Fitting a nanobody to a BrnT family toxin

A surface that mixes hydrocarbon with charge poses a double problem: a binder must cover the nonpolar patches without depriving nearby charged groups of water or partners. The site on this BrnT family toxin from Alphaproteobacteria was such a surface, built from strands, loops and helices.

Target sequence: MDLEYDEEKRQRTLRERGLNFSDATKVFDSLEIELVDDRFDYGEVRIISFGQIDDRPVAIVWTPRGTHRRRIISMRYVHEREIEARKRALD

Starting nanobody sequence: QVQLQESGGGLVQAGGSLRLSCAVSGISFSKYSAYWYRQAPGKQRELVAIIAINNGIYYADSAKGRFTISRDNTKNTVYLQMDNLKPEDTAVYYCNAIRRSGDYWGQGTQVTVSS

Structure prediction before any mutation:
Amino acid sequence: MDLEYDEEKRQRTLRERGLNFSDATKVFDSLEIELVDDRFDYGEVRIISFGQIDDRPVAIVWTPRGTHRRRIISMRYVHEREIEARKRALD
Amino acid sequence: QVQLQESGGGLVQAGGSLRLSCAVSGISFSKYSAYWYRQAPGKQRELVAIIAINNGIYYADSAKGRFTISRDNTKNTVYLQMDNLKPEDTAVYYCNAIRRSGDYWGQGTQVTVSS
């Protein structure tokens, strides 16, 4: 799996949130829940994956690019309450 | 070791139906999303459908209303029901189980839709 992203946005997210897009694989390897975001027509599929970095919950918004690449669109810390609420909303 | 095996492809007339299966071993679908892709000759592989861990579902515009993705966690199998098939649905269909440490693909199953 290869990652791609907007480099300027990666740097801004790292500065402002302490999250590096290049660490997205840690979230994917600790995946707890994954959602498809269909609330808007983004022109491409948007997937929200919830996992952890160093025992802190993190959400990633991403989209598939080709067969082996994932474009990272955003990363943020979340509370475990949000993960549980999203699991319930999809039941 | 993760293995995926697609089946259920074949030759069908336009308007017909096929049900594709993807048998998975080495992982549990309760922990991973499953994807169906297709690749027509001379085209890039394109996403057809997703079933997420929590059963959230996405269809590409080309599949909406005609294709249904589902899974049976007791059989560790993902299905793609394809109805009202059209010649432009002719492609090799691939299932994929996405995990960080690696992408896992089947070998594909050919679907050919004749007019």

All structures and changes in binding were computed, not measured. Residues were numbered sequentially along each chain, not by an antibody scheme. Each step made replacements in the working design, the best nanobody so far, and was compared with it.

The first step combined p.Ile50Trp, p.Arg100His and p.Ser101Lys. Ile50, in the binding loop CDR2, lay against target Val45 and Ile47. In CDR3, Arg100 touched target Asp29, and Ser101 made a backbone hydrogen bond with it. The predicted interaction suffered greatly. No reliable binding arrangement emerged, and no single replacement could be blamed.

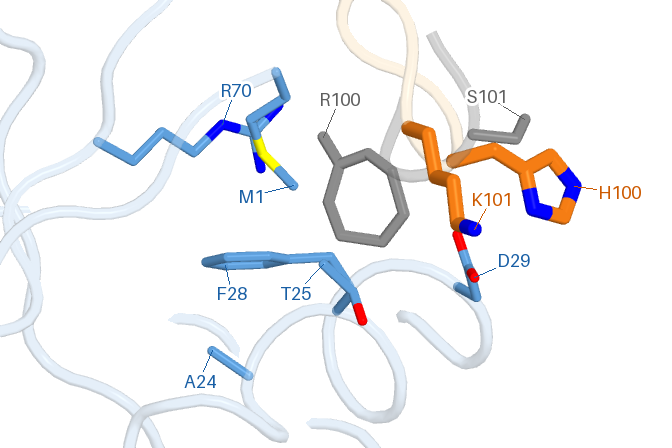
Replacements p.Arg100His and p.Ser101Lys, overlaid on the earlier pose near target Asp29 and Arg70, with old side chains gray, new ones orange and target residues blue. Dashes in these pictures mark polar contacts in a single prediction; only those that persist from model to model count as bonds in the text.

Next came p.Ser33Ala, p.Tyr58Trp and p.Arg100Tyr. Ser33 in CDR1 hydrogen-bonded to target Glu34, Tyr58 in CDR2 covered target Val36 and Val45, and Arg100 met target Asp29. According to the prediction, the binder became worse at holding the target. Its position was uncertain, leaving the cause open.

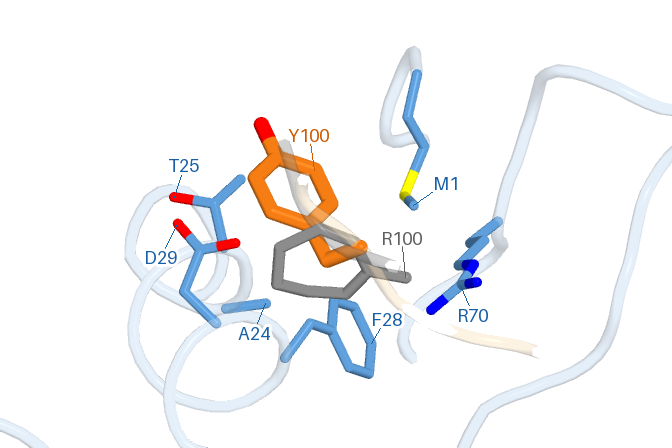
Replacement p.Arg100Tyr near target Phe28, Asp29 and Arg70.

Step three altered CDR3 with p.Arg100Phe, p.Ser101Tyr and p.Asp103Gln. The first two positions contacted target Asp29, while Asp103 formed a salt bridge with target Arg70. Afterwards, the predicted affinity was lower. The complex could not be modelled reliably, but removing two charges that faced opposite charges may have contributed.

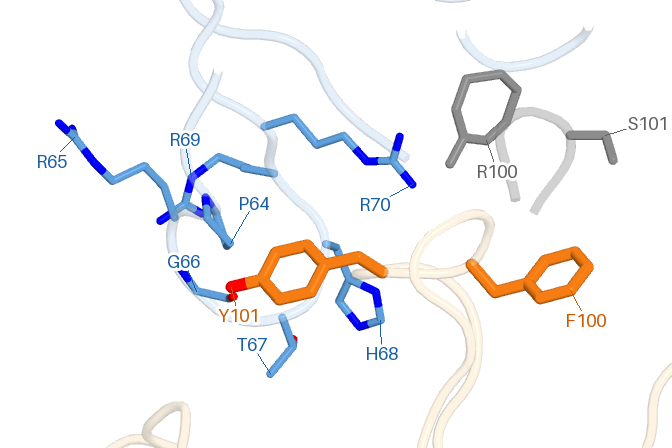
Replacements p.Ser101Tyr and p.Arg100Phe, overlaid on the earlier pose near target Thr67, His68 and Arg70.

Step four introduced p.Ala52Leu and p.Gly56Val in CDR2, and p.Gly102Asp in CDR3. Ala52 only grazed target Glu34, and neither glycine had a lasting contact. Predicted recognition of the target was far better. Leu52 rested on target Glu34 and Leu35, Val56 reached target Val36, and Asp102 brushed target Arg70. Binder Asn54 and Arg100 also gained hydrogen bonds to the target backbone. Filling space along the strand plausibly helped, although the individual contributions were not separated. All three entered the working design.

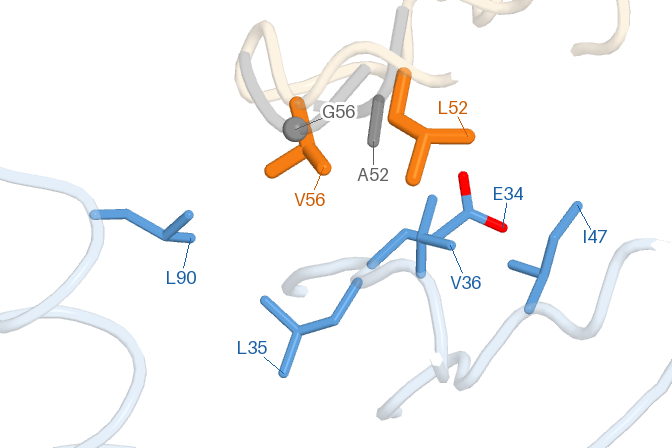
Replacements p.Ala52Leu and p.Gly56Val beside target Glu34, Leu35 and Val36.

In step five, p.Ile53Val shortened a CDR2 side chain that leaned on target Leu31. The calculation signalled a large fall in affinity. Val53 had no persistent contact, and despite new contacts elsewhere, CDR3 lost its backbone hydrogen bond with target Asp29 and its salt bridge to target Arg70. One missing carbon may have altered how the whole binder sat.

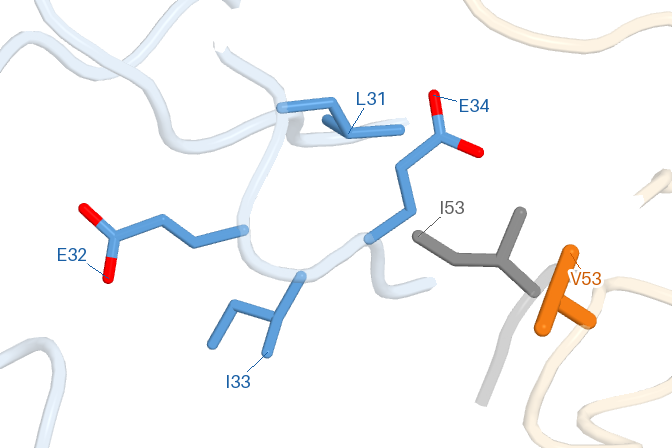
Replacement p.Ile53Val near target Leu31 and Ile33.

Step six joined p.Leu52Phe, p.Asp102Trp and p.Asp103Thr. Leu52 touched target Glu34 and Leu35, Asp102 skimmed target Arg70, and Asp103 contacted target His68 and Arg70. The predicted comparison was roughly a tie, so the working design stayed. Phe52 additionally reached target Val36 and Ile47, and Trp102 made a backbone hydrogen bond with target Arg70. However, the salt bridge disappeared and binder Ile50 left target Val45. Gains and losses may have cancelled.

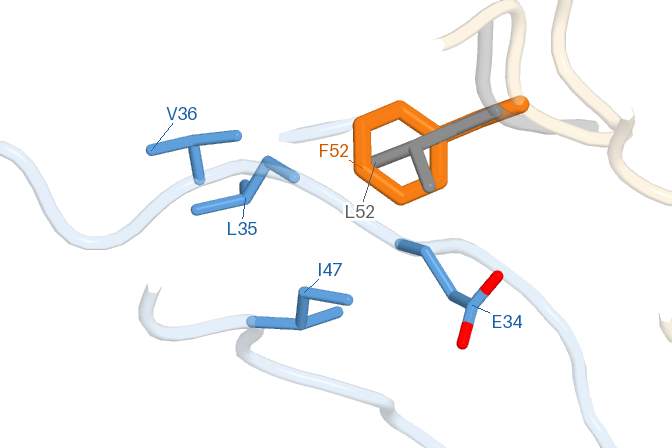
Replacement p.Leu52Phe among target Glu34, Leu35, Val36 and Ile47.

Step seven, p.Tyr35Arg, exchanged a CDR1 ring that lay on target Ile47. The modelled interaction suffered severely, and no dependable pose was found. A charged group was probably a poor substitute against this hydrocarbon side chain.

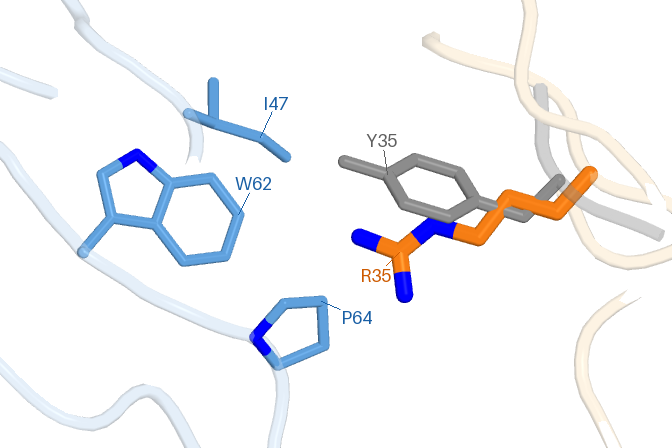
Replacement p.Tyr35Arg near target Ile47, Trp62 and Pro64.

Step eight tested p.Asn54Thr in CDR2, where asparagine hydrogen-bonded to the backbone of target Glu34 and touched target Leu90. The prediction made this binder much worse at holding the target. Threonine kept both contacts, so local interactions did not explain the result. Elsewhere, binder Ile53 left target Leu31 and Asp103 lost its salt bridge, suggesting a shifted fit.

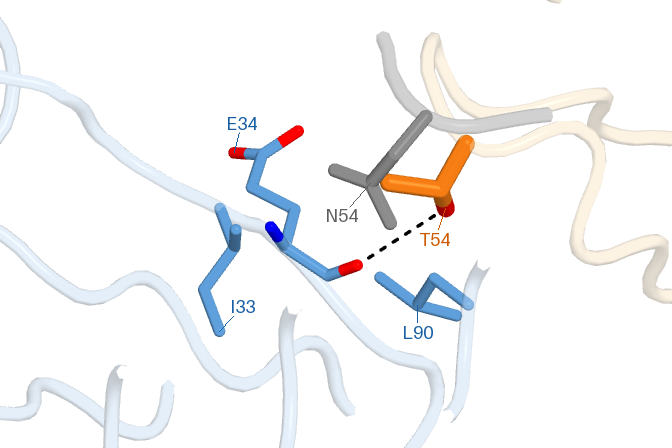
Replacement p.Asn54Thr beside target Ile33, Glu34 and Leu90.

Step nine combined p.Tyr35Asp, p.Tyr58Ser and p.Asp103Tyr. The original tyrosines covered target Ile47, Val36 and Val45, and the aspartate met target His68 and Arg70. The expected affinity was then far lower, with no trustworthy pose. Stripping two rings from a nonpolar patch was one plausible cause.

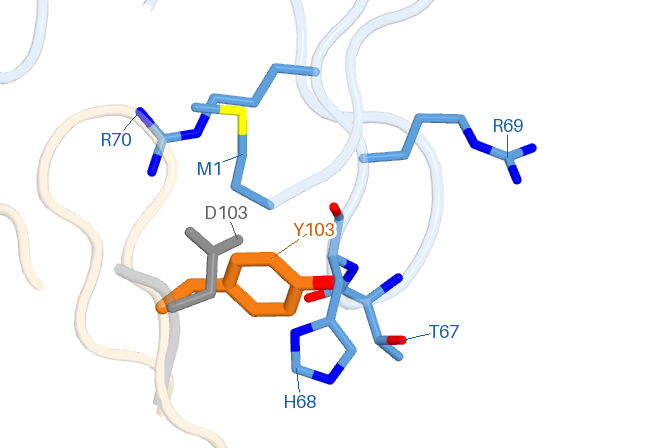
Replacement p.Asp103Tyr, overlaid on the earlier pose near target Thr67, His68 and Arg70.

Step ten brought p.Ser33Ala, p.Tyr58Arg and p.Asp103Val, at positions contacting target Glu34, the two target valines, and target His68 and Arg70, respectively. Computed recognition was much poorer. The binder could not be placed with confidence, and the effects of a lost hydroxyl, ring and carboxylate could not be separated.

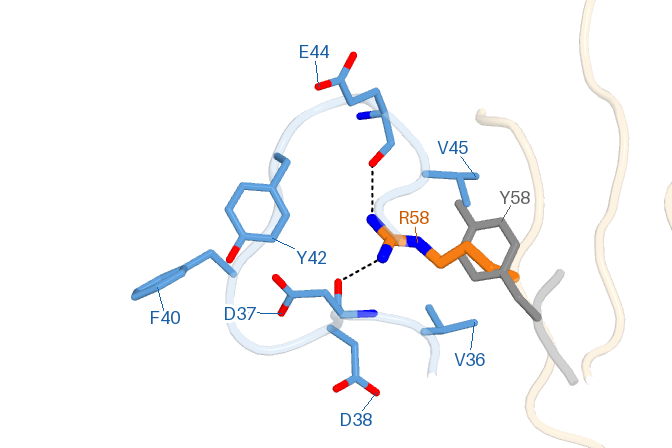
Replacement p.Tyr58Arg near target Val36, Asp38 and Val45.

In step eleven, p.Ser101Phe replaced a serine that hydrogen-bonded to target Asp29 through both backbone and side chain. The calculation indicated a steep drop in affinity and gave no reliable complex. A small hydroxyl probably suited this spot better than a bulky ring, consistent with the earlier variants carrying lysine or tyrosine here.

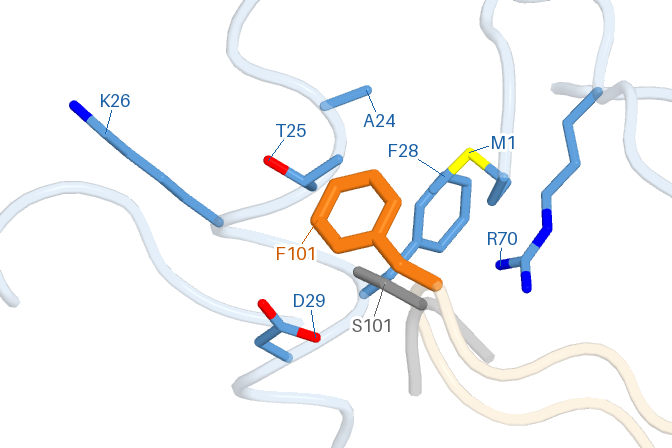
Replacement p.Ser101Phe near target Met1, Thr25 and Asp29.

Step twelve, p.Asn54Ile, returned to the residue contacting target Leu90 and the backbone of target Glu34. The predicted advantage lay heavily with the working design, and the variant had no settled pose. Isoleucine, like threonine, branches close to the backbone, a shape that may have fitted badly here.

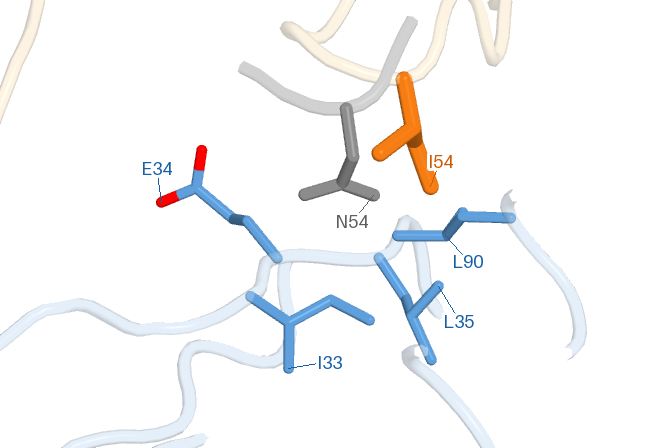
Replacement p.Asn54Ile beside target Ile33, Glu34 and Leu90.

Step thirteen made p.Ile98Met in CDR3, where isoleucine only lightly touched target Trp62 and Arg70. The predicted interaction benefited. Met98 settled against target Trp62, although binder Arg100 lost its hydrogen bond to the backbone of target Asp29. The longer, flexible side chain apparently reached the aromatic ring more easily. Methionine was carried forward.

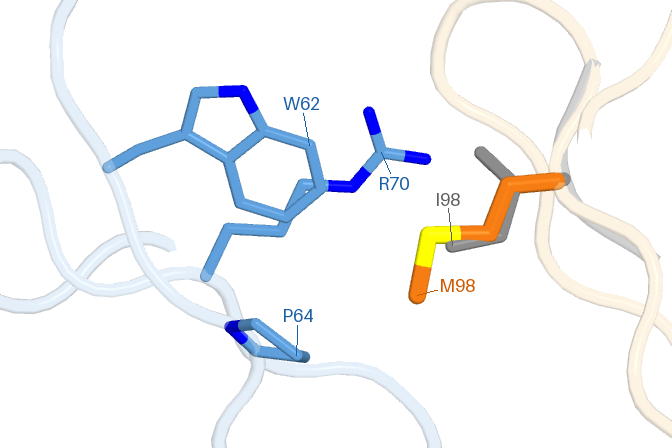
Replacement p.Ile98Met near target Trp62, Pro64 and Arg70.

Step fourteen combined p.Asn54Glu, p.Arg100Asn and p.Asp103His. Asn54 contacted target Glu34 and Leu90, Arg100 met target Asp29 and Arg70, and Asp103 met target His68 and Arg70. By prediction, the binder held the target far less well. No credible pose resulted, though a new acid near target Glu34 and two lost charges were all possible causes.

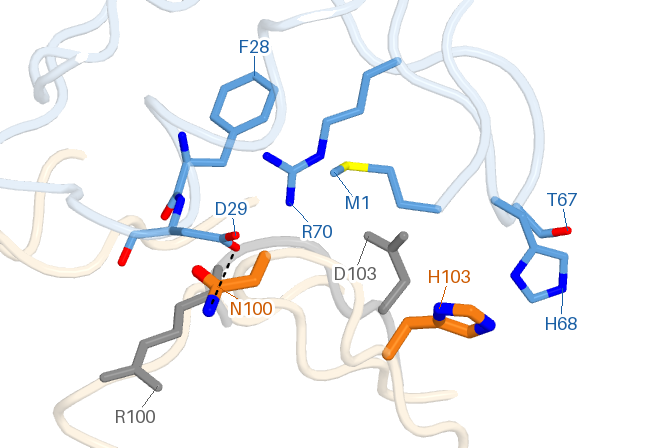
Replacements p.Arg100Asn and p.Asp103His near target Asp29, His68 and Arg70.

Step fifteen repeated p.Asn54Thr with Met98 present and the asparagine still contacting target Glu34 and Leu90. The predicted affinity was again much lower. Threonine once more preserved the local contacts while binder Ile53 parted from target Leu31, and CDR3 rearranged its hydrogen bonds. The repetition suggested that asparagine helped position its neighbor.

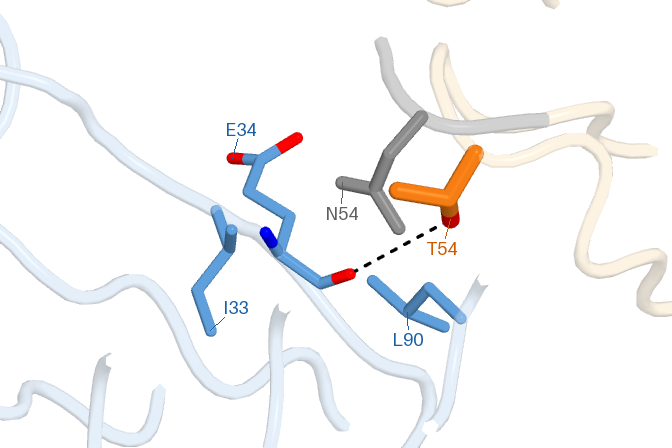
Replacement p.Asn54Thr near target Ile33, Glu34 and Leu90.

Step sixteen, p.Ile53Phe, enlarged the side chain resting on target Leu31. Predicted recognition was far poorer. Phe53 touched target Leu31, Ile33 and Glu34, but CDR3 lost its salt bridge and backbone hydrogen bonds with target Asp29 and Arg70. Binder Asp61 also approached the like-charged target Asp41. As with valine, a change of size seemed to disturb distant contacts.

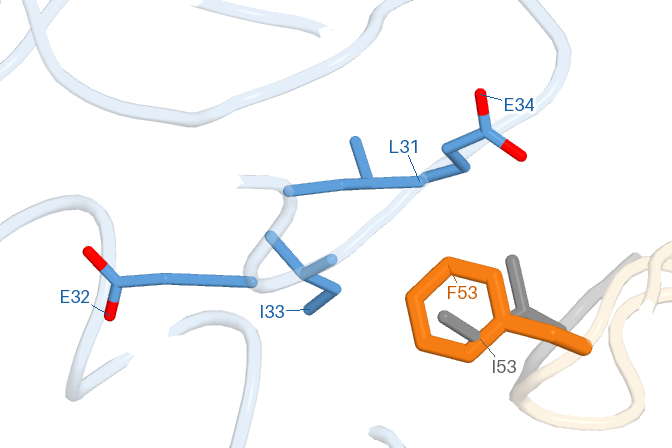
Replacement p.Ile53Phe beside target Leu31, Ile33 and Glu34.

Step seventeen applied p.Tyr32Ile to a CDR1 residue with no sustained target contact. The calculation pointed to a rise in affinity, and the replacement was kept. Ile32 likewise made no lasting contact, and binder Ser33 lost its hydrogen bond to target Glu34, so the contacts did not explain the gain.

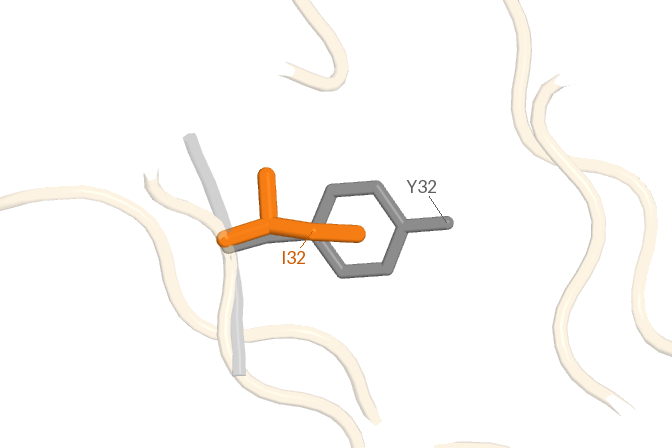
Replacement p.Tyr32Ile, with no target residue close enough to be drawn.

This variant was the best overall, with a confidently modelled interface and far better predicted binding than the starting nanobody. It carried p.Tyr32Ile, p.Ala52Leu, p.Gly56Val, p.Ile98Met and p.Gly102Asp.

Final nanobody sequence: QVQLQESGGGLVQAGGSLRLSCAVSGISFSKISAYWYRQAPGKQRELVAIILINNVIYYADSAKGRFTISRDNTKNTVYLQMDNLKPEDTAVYYCNAMRRSDDYWGQGTQVTVSS

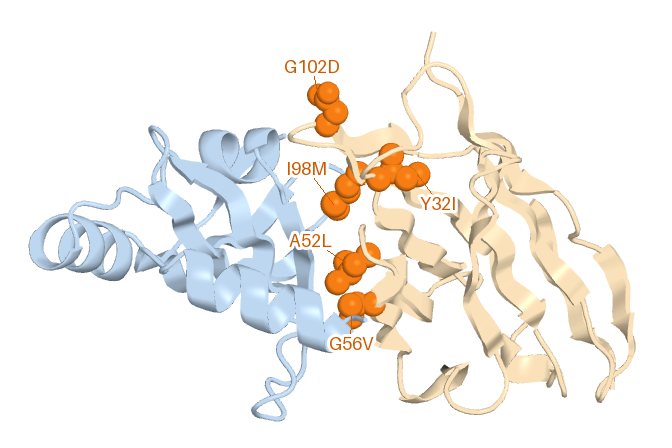
The final complex, with the target pale blue, the binder pale orange and side chains differing from the start as orange spheres.

The predictions favored nonpolar cover over target Leu35, Val36, Val45 and Ile47, supplied by binder Tyr35, Ile50, Leu52, Val56 and Tyr58, with a flexible Met98 against target Trp62. They favored exact shapes beside target Leu31 to Glu34, namely binder Ile53 and Asn54. Around target Asp29 and Arg70, they favored the polar set of binder Arg100, Ser101 and Asp103, although only the serine was tested alone and one variant lacking Asp103 held level. They disfavored charge at binder position 35, bulk at 101, a smaller or larger side chain at 53, and every tested substitute for Asn54.